The surface this binder covers on rubrerythrin is made up of a helix face rich in charged side chains, a neighbouring loop, and a helical stretch near the C terminus. The binder is a 67-residue minibinder that meets this surface with its first two helices.

Target sequence: MDLSQALTQAIEHERNIRDHYANASRQTEDPHGKRIFAILAREEQGHLEHLESRLAEWQTTGAVTAAEVPTLLPPPSQLAEAAQKAAAAPRPATPPGSGFPELEFLKEALELERTTSAFYQRMVAGLEPRHRPLFDRFLDIEDGHVTLVQAEIDALVGHGHWFDFMEFSLEL

Starting binder: SILDRDTPASRAVLWELLYTFLDVAEDNGVDDLEAMRRYHEILATKKEGGIAAGIRLAESKIADILQ

The two are predicted to dock like this:
Amino acid sequence: MDLSQALTQAIEHERNIRDHYANASRQTEDPHGKRIFAILAREEQGHLEHLESRLAEWQTTGAVTAAEVPTLLPPPSQLAEAAQKAAAAPRPATPPGSGFPELEFLKEALELERTTSAFYQRMVAGLEPRHRPLFDRFLDIEDGHVTLVQAEIDALVGHGHWFDFMEFSLEL
Amino acid sequence: SILDRDTPASRAVLWELLYTFLDVAEDNGVDDLEAMRRYHEILATKKEGGIAAGIRLAESKIADILQ
Repeated sequence: MDLSQALTQAIEHERNIRDHYANASRQTEDPHGKRIFAILAREEQGHLEHLESRLAEWQTTGAVTAAEVPTLLPPPSQLAEAAQKAAAAPRPATPPGSGFPELEFLKEALELERTTSAFYQRMVAGLEPRHRPLFDRFLDIEDGHVTLVQAEIDALVGHGHWFDFMEFSLEL
Repeated sequence: SILDRDTPASRAVLWELLYTFLDVAEDNGVDDLEAMRRYHEILATKKEGGIAAGIRLAESKIADILQ
């Protein structure tokens, strides 16, 4: 797979996920859930803009500049630890279950994030070594996205409330 | 004051300011990568200079956009 094809496919994945989160944000009534989806849509928009800039640079110069790809999420290992602690917290005697309308959006998001993570894994394995670092960062970010979405599902199902990753980030 | 100490209450104040900053940045057309850079600047300022410094920077960045 050449770099132009890889970037074009990455852009399509990021656009699809961004559109899903933007739609989820518009349709979610719960203010905290709406905010979580809006933050994720914003993050995917930033990834989309980054990849579009890299594609334009490649097409015009034949090179790509290394640039940091930021994320709003804490580092993936710290996020995973926080999510595990939240899941282990004492549960209500009768768990709330799956009566939250937002769960459908979260489950669909999880599938999209896992599909995108699998795409980045195949792309990193198939690219020339000099281009792999560009996408290694996205693979790490996708691990964080999968972890967060799973944590939100687990928190709603098991505890009846959202997992608050931003409060965790401020504890660091 | 209560906002001088790094507690769940003062973190909640900064948390709301971070959400507000991201919303304001989007509503006013700030480039998403630049908004993320400023978001991390606020987190770094809180980590290096404490919760009150983080709160002041977040308020300043919101005010700058709204001017």

All structures and binding outcomes here are computed, and none has been measured. Each trial makes one edit to the parent, meaning the best design so far, and an edit is carried forward only if it improves predicted binding. The starting binder is the first parent.

Trial 1, L14→H: predicted binding deteriorates sharply versus the parent. L14, in the binder's first helix, rests against target L170, leucine on leucine. The histidine variant cannot be placed on the target with confidence, so its contacts are unknown. A plausible reading is that a polar ring is a poor partner for L170 and that this hydrophobic contact helps seat the binder. L14 stays.

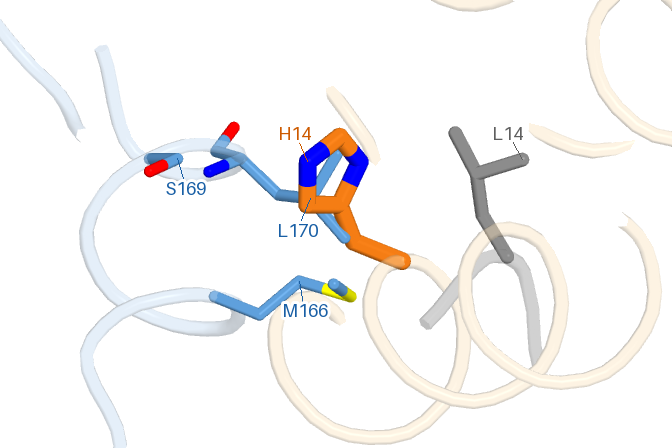
L14→H laid onto the parent's pose, with the old side chain in gray, the new one in orange, and target M166, S169 and L170 in blue. In every panel, a dashed line is a polar contact in that particular model; the text counts only contacts that most of the models share.

In trial 2, with the edit D32→S, the binder is predicted to bind much more strongly. In the second helix, D32 lies against target Q45 and E49, which puts its negative charge close to that of E49. Serine keeps the Q45 contact and hydrogen-bonds to E49 through its backbone. Relief of the repulsion, together with that bond, probably explains the gain, which comes even though binder L18 loses touch with target L170. This variant becomes the parent.

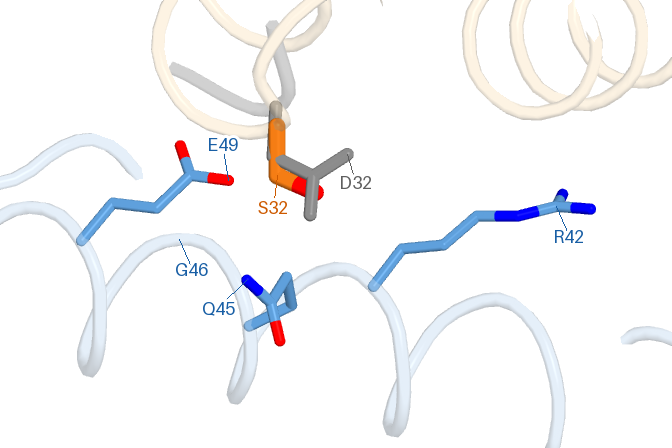
D32→S, shown with target R42, Q45, G46 and E49.

Trial 3, computed verdict on Y19→W: steady. Y19, in the first helix, lies against target R35 and I39. Tryptophan keeps these contacts and also reaches target A38, but the larger ring brings no clear benefit. The parent keeps Y19.

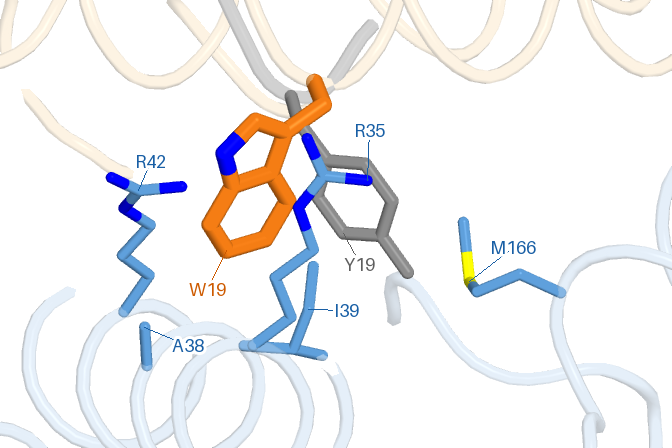
Y19→W among target R35, A38, I39, R42 and M166.

Trial 4, L33→S: modelled binding holds steady versus the parent. From the second helix, L33 touches target G46, E49, H50 and P70, and its backbone hydrogen-bonds to E49. Serine only grazes E49. So much contact is lost at no evident cost that the leucine seems to contribute less than its position suggests. The edit is not kept.

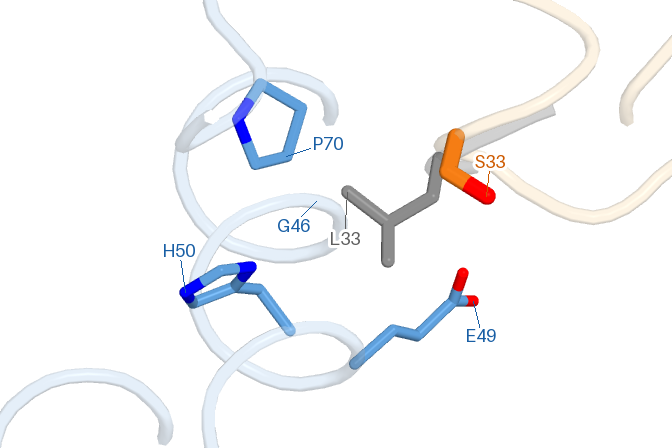
L33→S beside target G46, E49, H50 and P70.

In trial 5, with Y19→Q, the binder is expected to bind less strongly. Glutamine still meets target R35 but gives up the tyrosine's contact with I39, while elsewhere binder D31 comes against target E49. Since tryptophan keeps I39 covered and does no harm, the likely problem is that a polar amide cannot supply the nonpolar surface this isoleucine needs. Y19 stays.

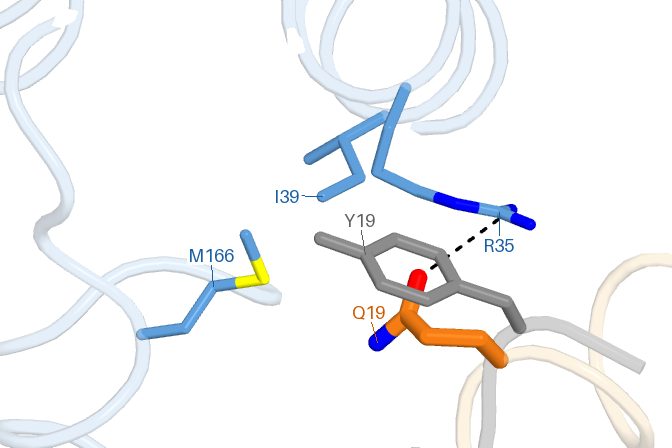
Y19→Q, shown with target R35, I39 and M166.

Trial 6, predicted verdict on S32→K: greatly worsened. Lysine lies against target E49 and forms a salt bridge with it, but the serine's contact with Q45 and its backbone hydrogen bond to E49 are gone. Charge pairing alone is evidently not enough here. Aspartate and lysine both fare far worse than serine, which suggests that a small, neutral side chain best lets the backbone approach the target. S32 stays.

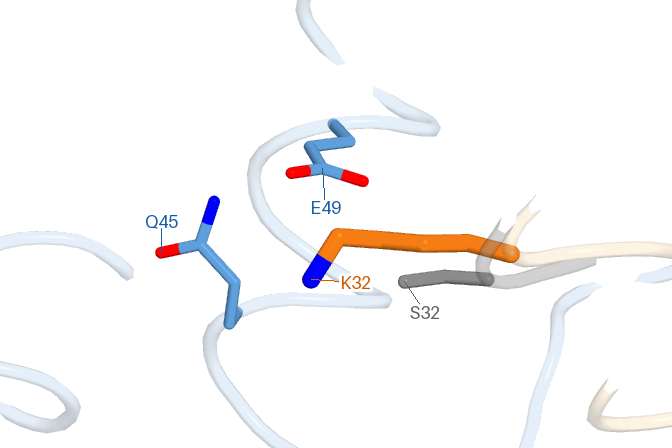
S32→K near target Q45 and E49, with the parent laid onto the variant's pose.

Trial 7, E26→Y: computed binding is about level with the parent. E26, in the first helix, makes a salt bridge with target R42, and tyrosine leans on the same arginine instead. Aromatic rings often sit well against arginine, so one interaction may be standing in for the other. The parent keeps E26.

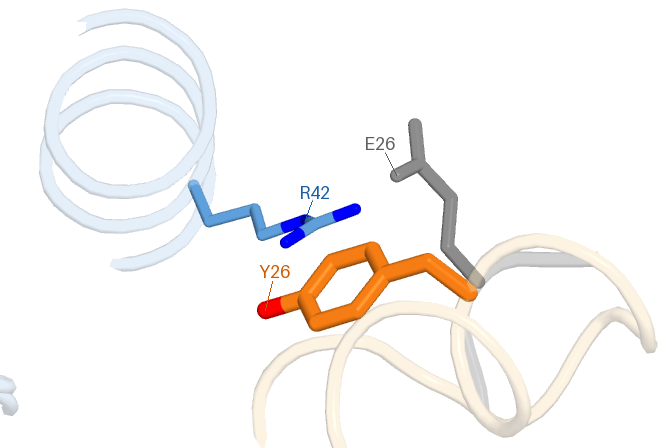
E26→Y next to target R42.

In trial 8, with L33→K, the binder is predicted to bind about as strongly as before. The leucine's close fit against target G46, E49, H50 and P70 gives way to glancing contacts with E49, A67, E68 and P70. Position 33 thus tolerates both a small polar residue and a long charged one, though neither earns a place in the parent.

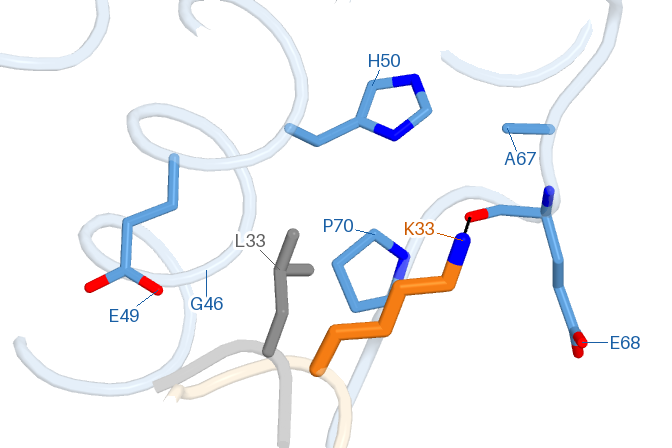
L33→K among target G46, E49, H50, A67, E68 and P70.

Trial 9, modelled verdict on Y39→Q: worsened. Binder Y39, in the second helix, spans target L72 in the loop and M166 near the C terminus. Glutamine reaches only L72, and binder L22 loses its own contact with that leucine. New contacts from binder W15, Y19 and D31, to target D164, M166 and E49 respectively, do not make up the difference. The broad ring probably matters because it joins hydrophobic side chains from separate parts of the target. Y39 stays.

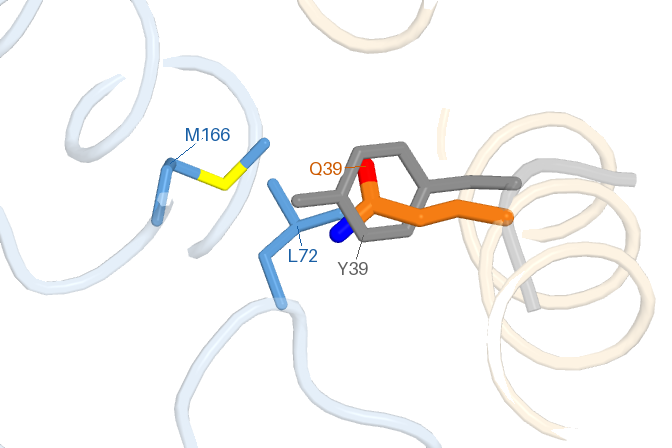
Y39→Q, shown with target L72 and M166.

Trial 10, Y19→I: predicted binding holds steady versus the parent. Isoleucine preserves the tyrosine's contacts with target R35 and I39 and adds A38, so an aromatic ring appears unnecessary. Tyrosine, tryptophan and isoleucine all reach I39 and fare alike, whereas glutamine misses it and fares worse, pointing to nonpolar bulk as the requirement. The parent is unchanged.

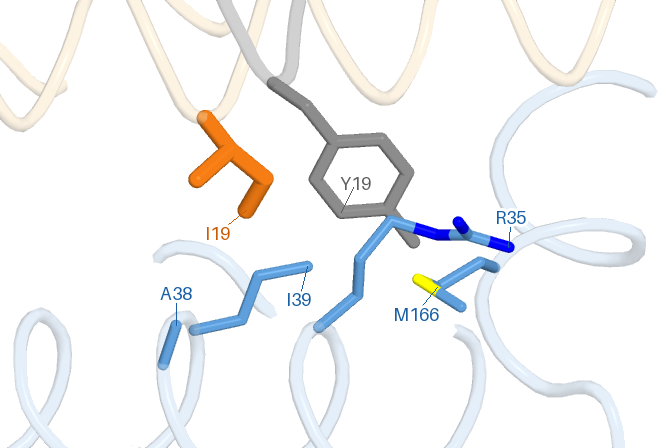
Y19→I beside target R35, A38, I39 and M166.

In trial 11, with D23→P, the binder is expected to hold the target less strongly. In the parent, D23 forms a salt bridge from the first helix to target R42. Proline touches the arginine but offers no charge, and it lacks the backbone NH that a helix uses for hydrogen bonding. The lost bridge, a strained helix or both could be responsible. D23 stays.

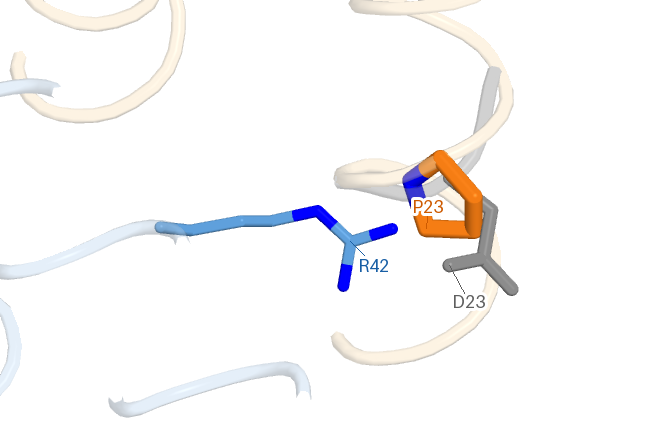
D23→P next to target R42.

Trial 12, computed verdict on K46→Y: steady. K46, in the second helix, donates a hydrogen bond to the backbone of target L170. Tyrosine rests against that residue without making the bond, apparently an even trade of a polar interaction for surface contact. The edit is not carried forward.

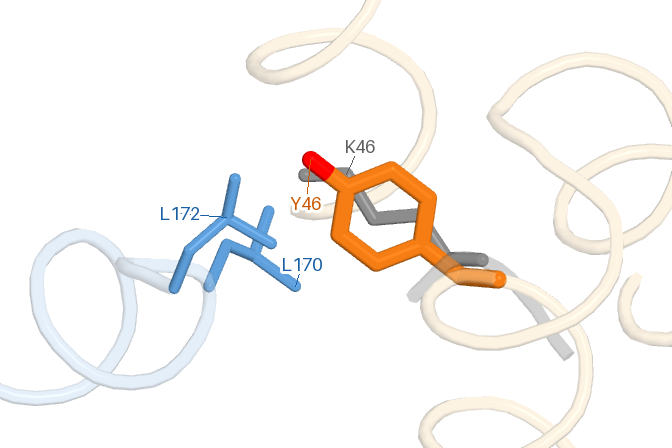
K46→Y, shown with target L170 and L172.

Trial 13, M36→Y: modelled binding deteriorates versus the parent. M36, in the second helix, nestles between target E43 and the loop residues P70, T71 and L72. Tyrosine keeps all of these and adds hydrogen bonds to the side chain and backbone of E43. Elsewhere, binder L18 and Y19 gain contact with target M166, and binder E26 settles against target R42. However, binder L22 parts from R42, and S32 loses its backbone hydrogen bond to target E49. The rigid ring may be shifting the binder where flexible methionine fits without disturbance. M36 stays.

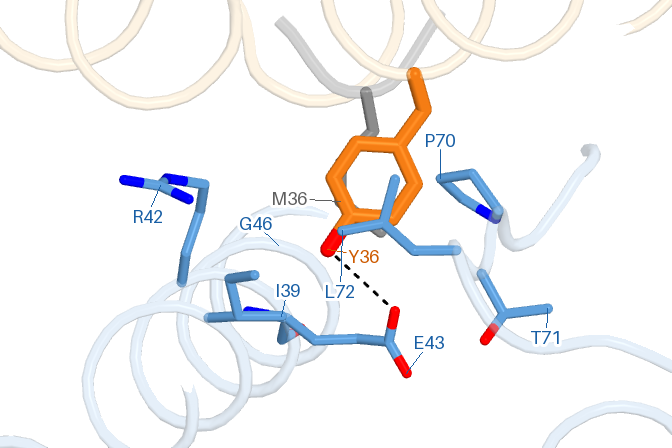
M36→Y among target I39, R42, E43, G46, P70, T71 and L72.

In trial 14, with D6→V, the binder is predicted to bind about as strongly as the parent. D6 sits in a binder loop and has no lasting contact with the target. Valine reaches target E171, while binder L18 regains target L170 and binder K46 hydrogen-bonds to the backbone of target L172. The contacts do not explain why these additions bring no gain. The parent keeps D6.

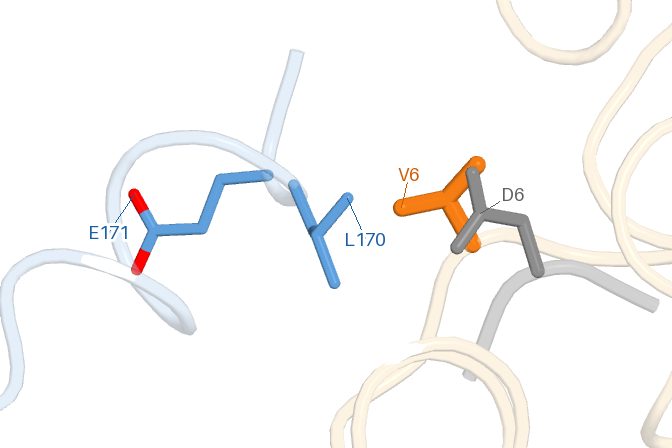
D6→V near target L170 and E171.

Trial 15, predicted verdict on L22→A: steady. L22, in the first helix, touches target R42 and L72, and the shorter alanine retains only R42. Meanwhile binder L18 picks up target M166 and L170, and binder Y19 hydrogen-bonds to target D164. These adjustments may offset the missing bulk. The edit is not kept.

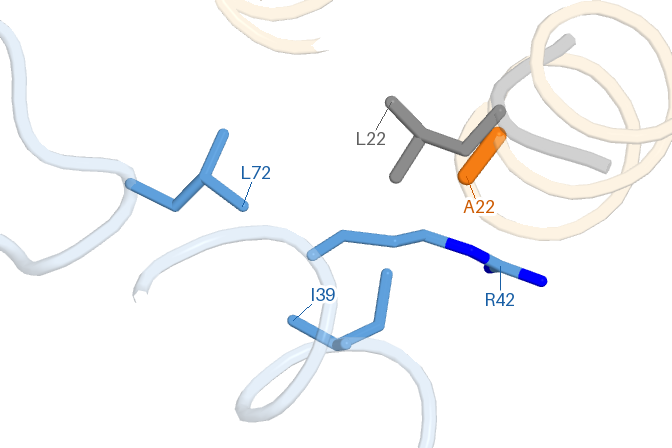
L22→A, shown with target I39, R42 and L72.

Trial 16, E16→W: computed binding is essentially unchanged from the parent. E16, in the first helix, forms a salt bridge with target R35, which tryptophan merely brushes. The bridge therefore seems dispensable, as charge pairs often are when water competes for them. The parent keeps E16.

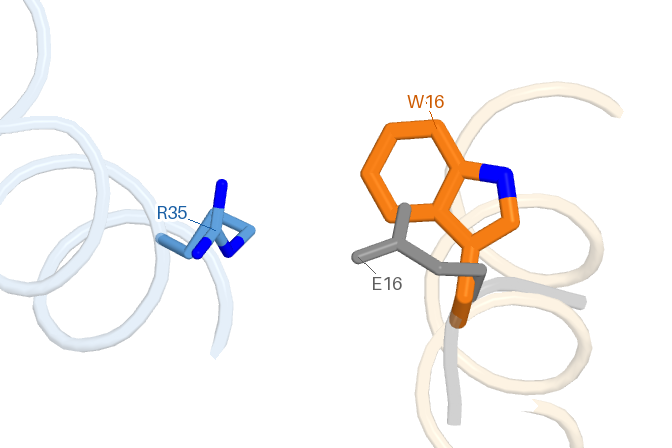
E16→W next to target R35.

In trial 17, with D31→P, the binder is predicted to bind more strongly. D31 lies in the loop just before the second helix, with its negative charge near target E49. Proline makes only faint contact with E49, so the gain more likely comes from removing repulsion than from any new attraction. Proline may also stiffen this loop, a more natural setting for it than the helix at position 23. The edit is kept.

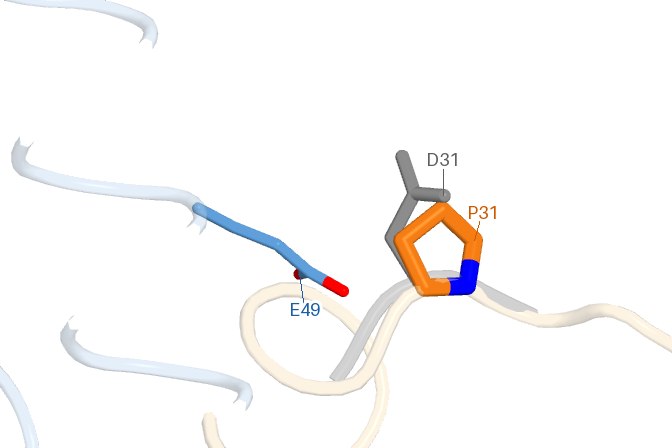
D31→P next to target E49.

The best design overall carries D32→S and D31→P. It is predicted to bind far better than the starting binder, and its interface is modelled with confidence.

Final binder: SILDRDTPASRAVLWELLYTFLDVAEDNGVPSLEAMRRYHEILATKKEGGIAAGIRLAESKIADILQ

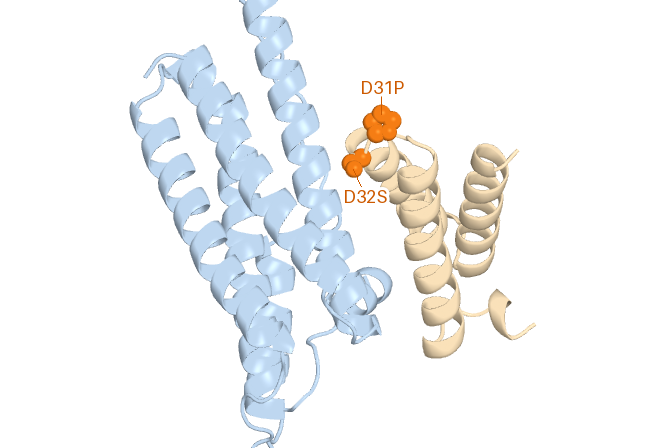
The whole final complex, with the target in pale blue, the binder in pale orange, and the side chains from D31→P and D32→S as orange spheres.

Against this target, the predictions favor a binder that keeps negative charge away from target E49. Proline suits binder position 31, and small, neutral serine suits position 32, where the backbone can hydrogen-bond to E49. They also favor a set of hydrophobic contacts that appear to carry the interface: leucine at 14 against target L170, a sizeable, largely nonpolar residue at 19 against target I39, flexible methionine at 36 against the target's P70 to L72 loop, and tyrosine at 39 across target L72 and M166. Aspartate at 23, paired with target R42, is worth retaining, although it is compared only with proline. Binder R11, W15 and H40 also contact the target, but their importance is untested.

Binder positions 6, 16, 22, 26, 33 and 46 accept the single edits tried with little predicted change. The choices to avoid are histidine at 14, glutamine at 19 or 39, proline within the helix at 23, aspartate at 31, aspartate or lysine at 32, and tyrosine at 36. As the lysine at 32 and the tyrosine at 36 show, a new salt bridge or hydrogen bond can come with weaker predicted binding when existing contacts are lost along the way.